# Design review: a minibinder against a Phd/YefM family antitoxin

The starting design was a 64-residue minibinder that laid two helices and part of a small sheet against a mostly helical stretch of its target, a type II toxin-antitoxin system Phd/YefM family antitoxin from Cytophagales.

Target sequence: MTEVNFSLFRDNLEDYLDKVEKENSRMRITNRSCKSSVLMSLDEYNSIMETLYLLGTRANAKRLFASIDQMNSAKKKLHGSEDFLK

Starting design: GELWEVDFRLGGVPQRAVFESEQEAKYFIRMLKRVVRSRGVDPSDPDAVKRALVDYIAEVVALQ

Co-folded model of the target and the binder:
């Protein structure tokens, strides 16, 4: 995760907002108080929350990984002679 | 409970996934689209899509 100090962030606010939006990235913003914050795009935040929601029940997490494992390719389905017994 | 099926295409190939609600099915499709687009994954290469999805999920879990 990229780190940016508060003074640099404050002085270049628009550039850093554009950067997280363009790169779909996260930034840790640090200051003198030793507290830090994360900057991310709204789209990144929503994606993280939606993904966590999918993992929110064991049944749904299991179905999610099963669905991922079962994905197929179009190229492998177009072998004509293999699709018909000769 | 009642289960929700979502039918979609990945590189032109029909796929199916099942969830506990319509909202979860919508979130899965959004996650898939985002991962394929943001990582430049070829949707006709299912192994690459699977790897990218698993990697993304692992990244999200690591934020906890």
């Amino acid at each position: 995760m990229t780190e940016v100090n508060f003074s640099l962030f404050r002085d270049n606010l628009e550039d850093y907002l554009d950067k997280v939006e363009k790169e779909n990235s996260r930034m840790r913003i640090t200051n003198r108080s030793c507290k830090s914050s994360v900057l991310m795009s709204l789209d990144e935040y929503n994606s993280i929350m939606e993904t966590l929601y999918l993992l929110g029940t064991r049944a749904n997490a299991k179905r999610l990984f099963a669905s991922i494992d079962q994905m197929n390719s179009a190229k492998k389905k177009l072998h004509g002679s293999e699709d018909f017994l000769k | 409970g009642e289960l929700w099926e979502v039918d979609f295409r990945l590189g032109g190939v029909p796929q199916r996934a099942v969830f506990e609600s319509e909202q979860e099915a919508k979130y899965f499709i959004r996650m898939l689209k985002r991962v394929v687009r943001s990582r430049g994954v070829d949707p006709s290469d299912p192994d690459a899509v699977k790897r990218a999805l698993v990697d993304y999920i692992a990244e999200v879990v690591a934020l906890q």

All structures and binding effects described here were predicted, not measured.

Binder helix 1 ran along target E50, Y53 and L54, with its R34 reaching target D43 and E44. Helix 2 covered hydrophobic target residues from I48 to I68, and both helices and the strands converged on target M71. Each candidate was compared with the reference, the best design so far. Residues below belong to the binder unless labelled as the target's.

## 1. K50Y and V60Y

In helix 2, K50 lay against target I68, D69 and M71 and hydrogen-bonded to that aspartate's backbone, while V60 met target I48, T51 and L52. The pair was predicted to be severely damaging. No reliable pose emerged, possibly because one or both tyrosines were too bulky for this closely fitted face.

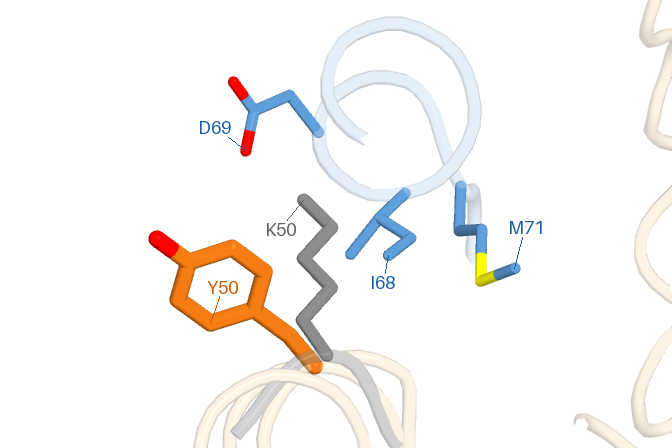
K50Y is overlaid on the reference pose, with the old side chain gray, the new one orange, and target I68, D69 and M71 blue. These views use one predicted model apiece and draw its polar contacts as dashes; the text goes by what most predictions agree on, which may be fewer bonds.

## 2. R34Q and Q64M

R34 in helix 1 formed a salt bridge with target E44, hydrogen-bonded to target N24 and S47, and touched target D43. The terminal Q64 rested on target L52. The calculation disfavored these mutations. M64 kept its neighbor, but Q34 made only a hydrogen bond to target E44, suggesting that this acidic patch needed a positive partner.

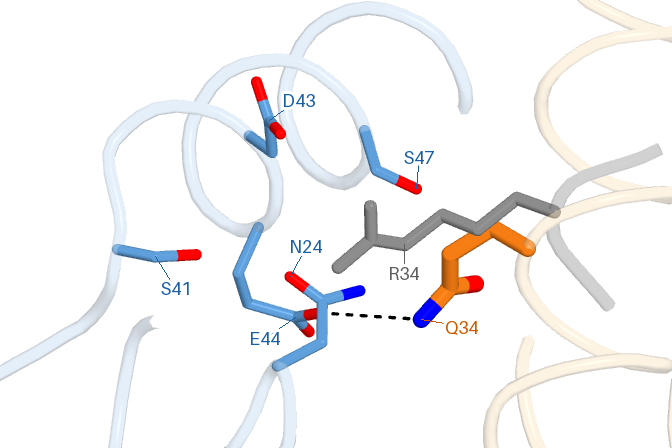
R34Q is shown with target N24, D43, E44 and S47.

## 3. F19H and Y27Q

F19 in strand 2 touched target L54, and Y27 in helix 1 covered target E50, Y53 and L54. Replacing both was predicted to be very harmful. H19 hydrogen-bonded to target S67 instead, and Q27 no longer reached target E50. Weaker nonpolar packing around target L54 was a plausible cause, to which either mutation could have contributed.

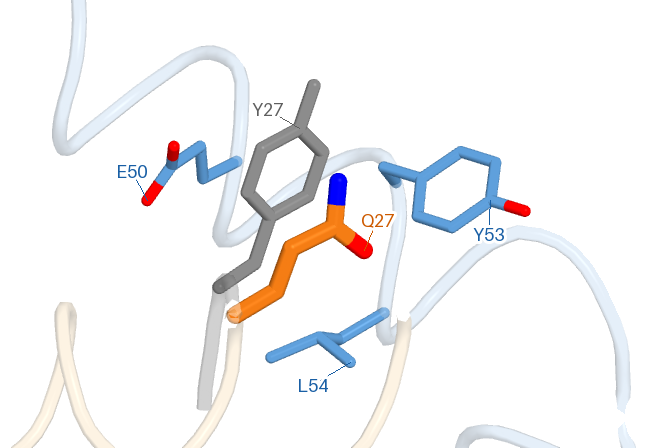
Y27Q appears beside target E50, Y53 and L54.

## 4. R34D and L53I

R34 engaged the patch around target E44, while L53 in helix 2 sat against target I68 and M71. This candidate was strongly disfavored by the calculation. I53 retained those partners, whereas D34 only grazed target S47. Repulsion from the target's nearby acids probably made aspartate costlier than glutamine, although the branched isoleucine may also have mattered.

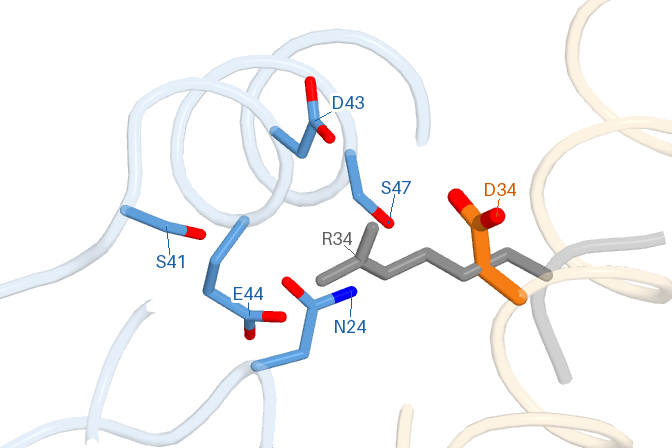
R34D is drawn among target N24, D43, E44 and S47.

## 5. R16M and S38R

R16 in strand 2 had only glancing contact with target S67, as did S38 in helix 1 with target N24. The mutations were predicted to be advantageous, and both entered the reference. M16 merely brushed target Q70, but R38 hydrogen-bonded to target N24 and formed salt bridges with target D43 and E44. R34 gave up target N24 and gained a salt bridge to target E50. The likeliest benefit was a long, positive side chain reaching acids that serine could not.

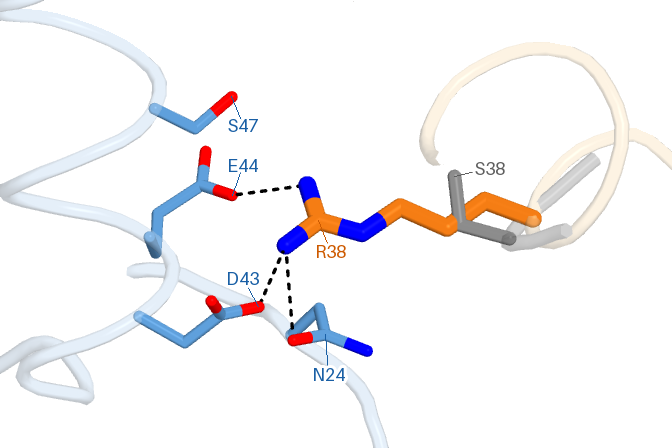
S38R is shown with target N24, D43, E44 and S47.

## 6. L32I and L53A

L32 in helix 1 touched target M71, and L53 touched target I68 and M71. The changes were predicted to be tolerated, with essentially no difference, and were not retained. I32 still met target M71, while A53 kept only target I68. New contacts from V49 to target M71 and from F28 to target I68 may have compensated for the smaller side chain.

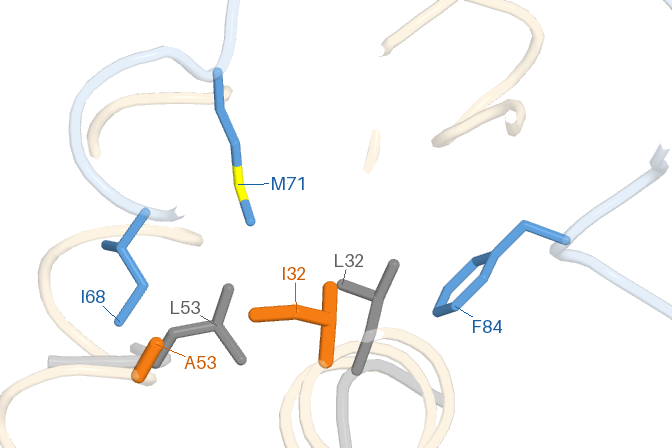
L53A and L32I appear with target I68, M71 and F84.

## 7. A17L and R38S

A17 in strand 2 scarcely reached target S67, while R38 engaged target N24, D43 and E44. The combination was predicted to be harmful. L17 settled against target S67 and Q70, but S38 made no salt bridges, and R34 lost its bridge to target E50. The added packing apparently did not offset the missing charge pairing.

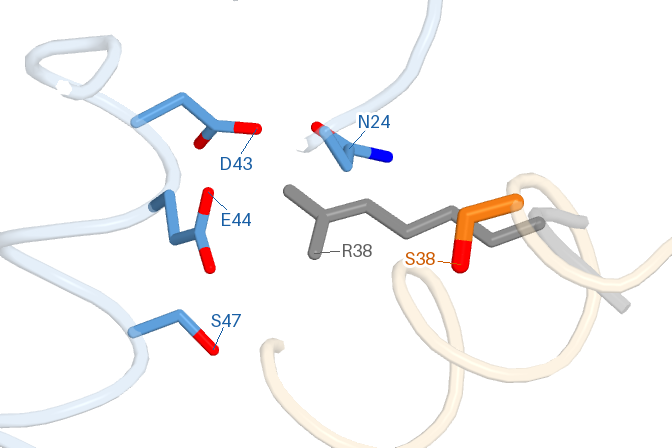
R38S is drawn beside target N24, D43, E44 and S47.

## 8. E24Y and F28L

In helix 1, E24 touched target L54 and hydrogen-bonded to target N60, and F28 spanned target L64, S67 and M71. The calculation disfavored this pair. The binder shifted, with Y24 hydrogen-bonding to the target backbone at L54, N60 and L64, and L28 retaining only target M71. Leucine may have underfilled the ring's space, or tyrosine may have displaced the helix.

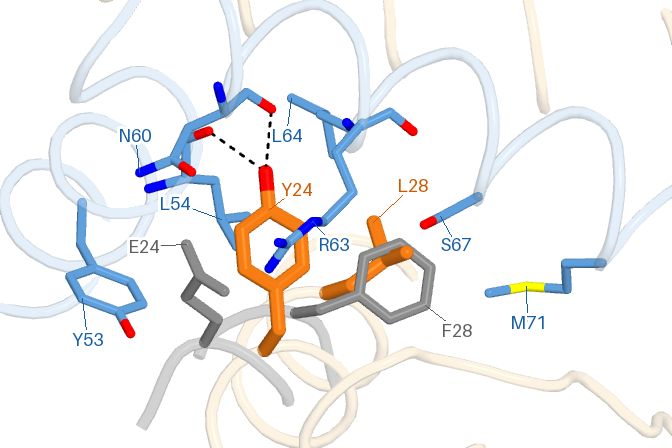
E24Y and F28L are shown with target L54, N60, L64, S67 and M71.

## 9. F8R and V60T

F8 in strand 1 now only skimmed target M71, and V60 lay on target T51 and L52. These mutations were predicted to be highly damaging. R8 found no lasting partner, and T60 touched target I48 and T51. The contacts did not readily explain so large a loss, though placing a charge or a hydroxyl in nonpolar surroundings could have been costly.

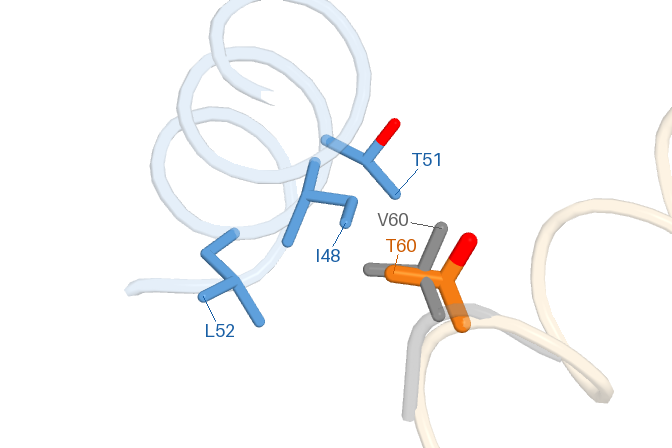
V60T appears against target I48, T51 and L52.

## 10. Q15L and E20M

Q15 in strand 2 touched target M71 and hydrogen-bonded to the backbone of target N72. The loop residue E20 formed a salt bridge with target R63. The calculation heavily disfavored the replacements. L15 and M20 stayed against target M71 and R63, respectively, but the hydrogen bond and salt bridge disappeared. Nonpolar contact seemed a poor substitute at one or both sites.

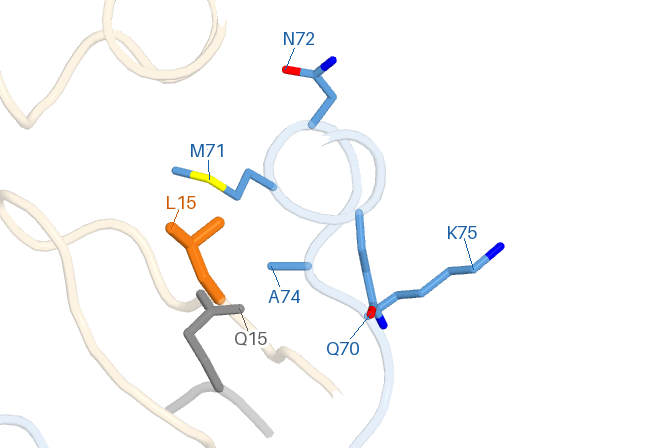
Q15L is shown near target Q70, M71, N72 and A74.

## 11. M16L and I57Q

M16 lightly touched target Q70, whereas I57 in helix 2 nestled among target L55, L64 and F65. The result was predicted to be severely harmful. The binder could not be placed with confidence. Glutamine was the likelier culprit, since an amide buried among hydrophobic side chains gives up water without gaining hydrogen-bond partners.

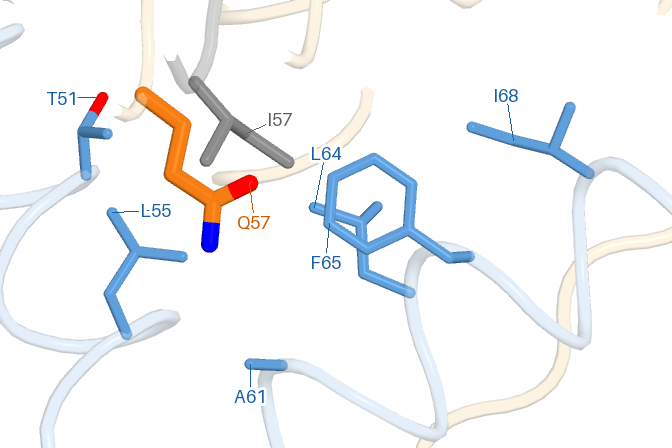
I57Q is overlaid on the reference pose among target L55, L64, F65 and I68.

## 12. F8Y and M31F

F8 had marginal contact with target M71, and M31 in helix 1 rested on target L54. This candidate was favored by the calculation and became the reference. Y8 only grazed target S67 and M71, while F31 kept target L54 and added target L64. The rigid ring probably filled the space between these leucines better than methionine had, although its effect was not isolated.

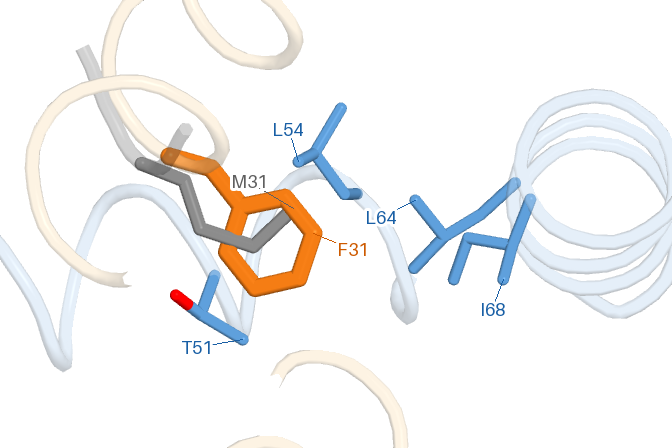
M31F is drawn with target T51, L54, L64 and I68.

## 13. Y27Q and R37K

Y27 lay across target E50, Y53 and L54, and R37, further along helix 1, formed a salt bridge with target D43. The mutations were predicted to be very damaging. Q27 again lost target E50, and K37 had no stable target contact despite keeping the charge. R34 also lost its bridge to target D43. Both the ring's breadth and arginine's reach may have mattered.

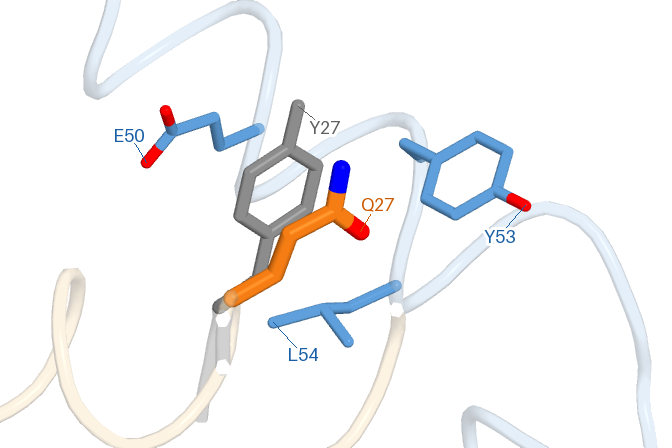
Y27Q is shown against target E50, Y53 and L54.

## 14. Y8H and F28S

Y8 sat at the fringe of target S67 and M71, while F28 pressed against target L64, S67 and M71. The calculation strongly disfavored the pair. H8 made no persistent contact, S28 only brushed target L54, and K50 lost its hydrogen bonds to the target backbone. Serine probably left a cavity, consistent with the milder loss in the candidate carrying leucine there.

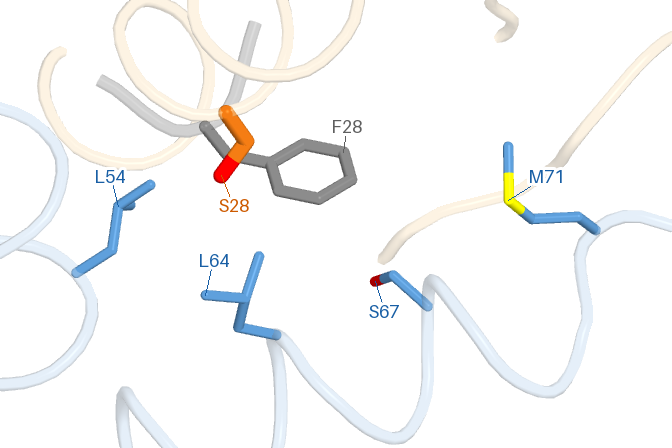
F28S appears with target L54, L64, S67 and M71.

## 15. P43W and L53E

P43 occupied a loop with no regular target contact, and L53 lay against target I68 and M71. Together the changes were predicted to be highly harmful. No dependable pose was found. Because alanine had been tolerated at position 53, burying a charge was a likelier problem than losing leucine, though replacing proline could also have disturbed the loop.

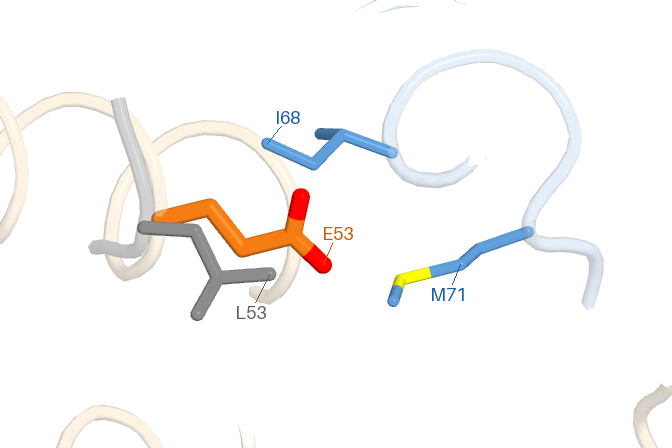
L53E is overlaid on the reference pose beside target I68 and M71.

## 16. Y8F and R38S

Both mutations restored starting residues. Y8 had skirted target S67 and M71, while R38 had touched target N24 and paired with target D43 and E44. The reversion was predicted to be damaging. F8 leaned on target M71, but S38 held no target contact. The resemblance to candidate 7 strengthened the inference that the arginine's salt bridges mattered.

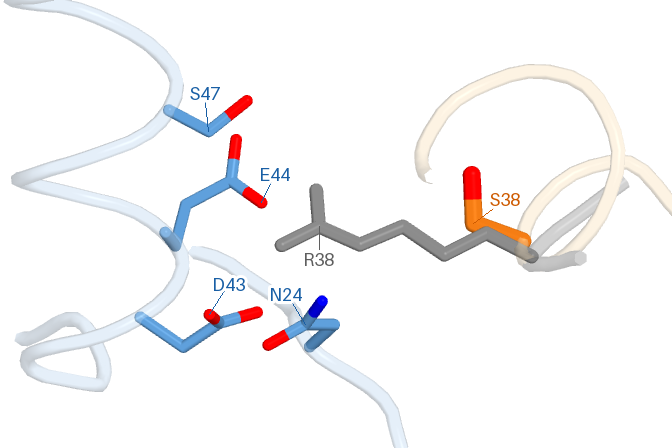
R38S is shown among target N24, D43, E44 and S47.

## 17. R9H and Y27W

R9 in strand 1 had no consistent target partner, and Y27 covered target E50, Y53 and L54. This candidate was sharply disfavored by the calculation. H9 remained unengaged and W27 kept the same neighbors, so their contacts did not explain the result. The larger ring may have crowded Q23 and R30, which lost their packing against target Y53 and E50, respectively.

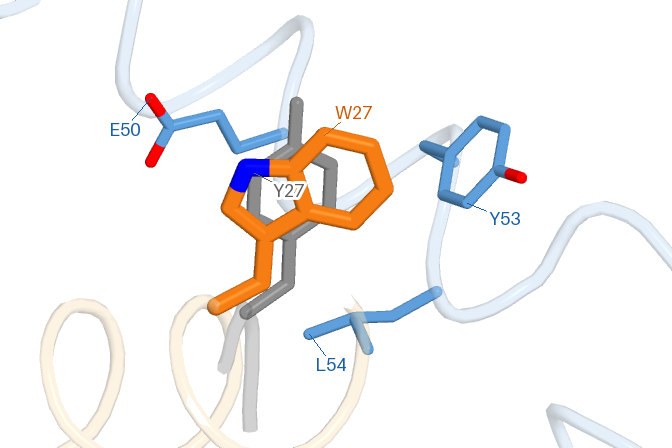
Y27W is drawn beside target E50, Y53 and L54.

## 18. E24A and P46I

E24 now touched target N60 and formed a salt bridge with target R63, while P46 in helix 2 met target N72. The mutations were predicted to be helpful, and both were kept. A24 only skimmed target Y53, L54 and N60, whereas I46 spread across target M71, N72 and S73. Broader packing on this target loop, perhaps aided by alanine's preference for helices, apparently outweighed the lost salt bridge.

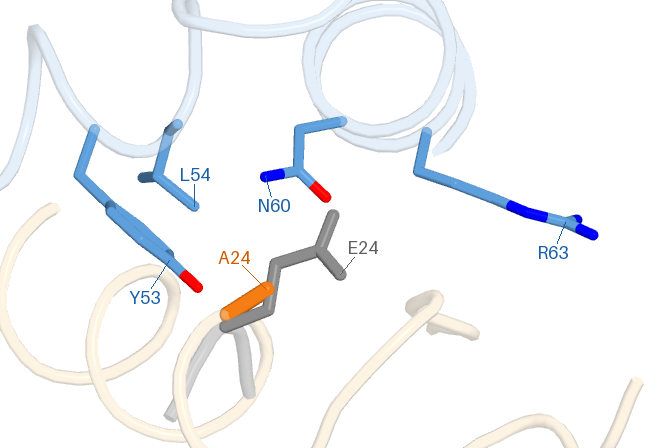
E24A appears with target Y53, L54, N60 and R63.

## The final design

Candidate 18 was the best overall, carrying F8Y, R16M, E24A, M31F, S38R and P46I. The calculation strongly favored it over the start, and its interface was predicted with confidence.

Final sequence: GELWEVDYRLGGVPQMAVFESEQAAKYFIRFLKRVVRRRGVDPSDIDAVKRALVDYIAEVVALQ

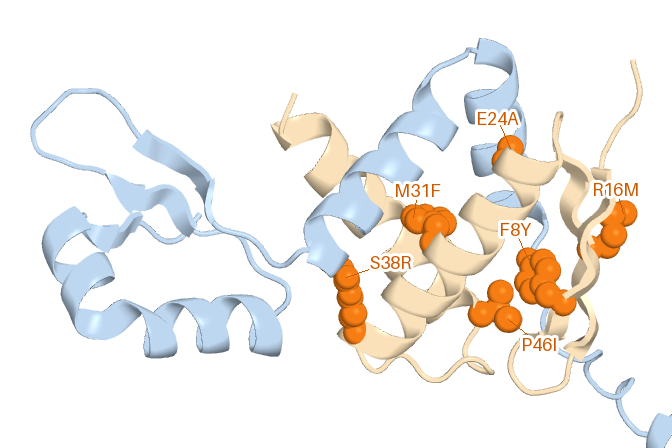
The final complex shows the target in pale blue, the binder in pale orange, and side chains that differ from the start as orange spheres.

## What this target wants from a binder

Mutations always came in pairs, so preferences at single positions remained inferences. The predictions favored a hydrophobic center: F28 and F31 against target L64 and its neighbors, I57 among target L55, L64 and F65, and a compact V60 against target I48, T51 and L52. Nonpolar residues at 32, 46 and 53 suited target M71, with some latitude in size at 53.

Around this center, the predictions favored arginines at 34 and 38, and possibly 37, toward the acidic surface of target D43, E44 and E50. They also favored tyrosine at 27, a hydrogen-bonding Q15 for the backbone of target N72, and an acidic E20 for target R63. Alanine sufficed at 24.

The calculation disfavored candidates that put polar residues at 28, 57 or 60, a charge at 53, or extra bulk at 27 or at 50 and 60 together. It likewise disfavored removing or reversing the positive charges facing the target's acidic patch.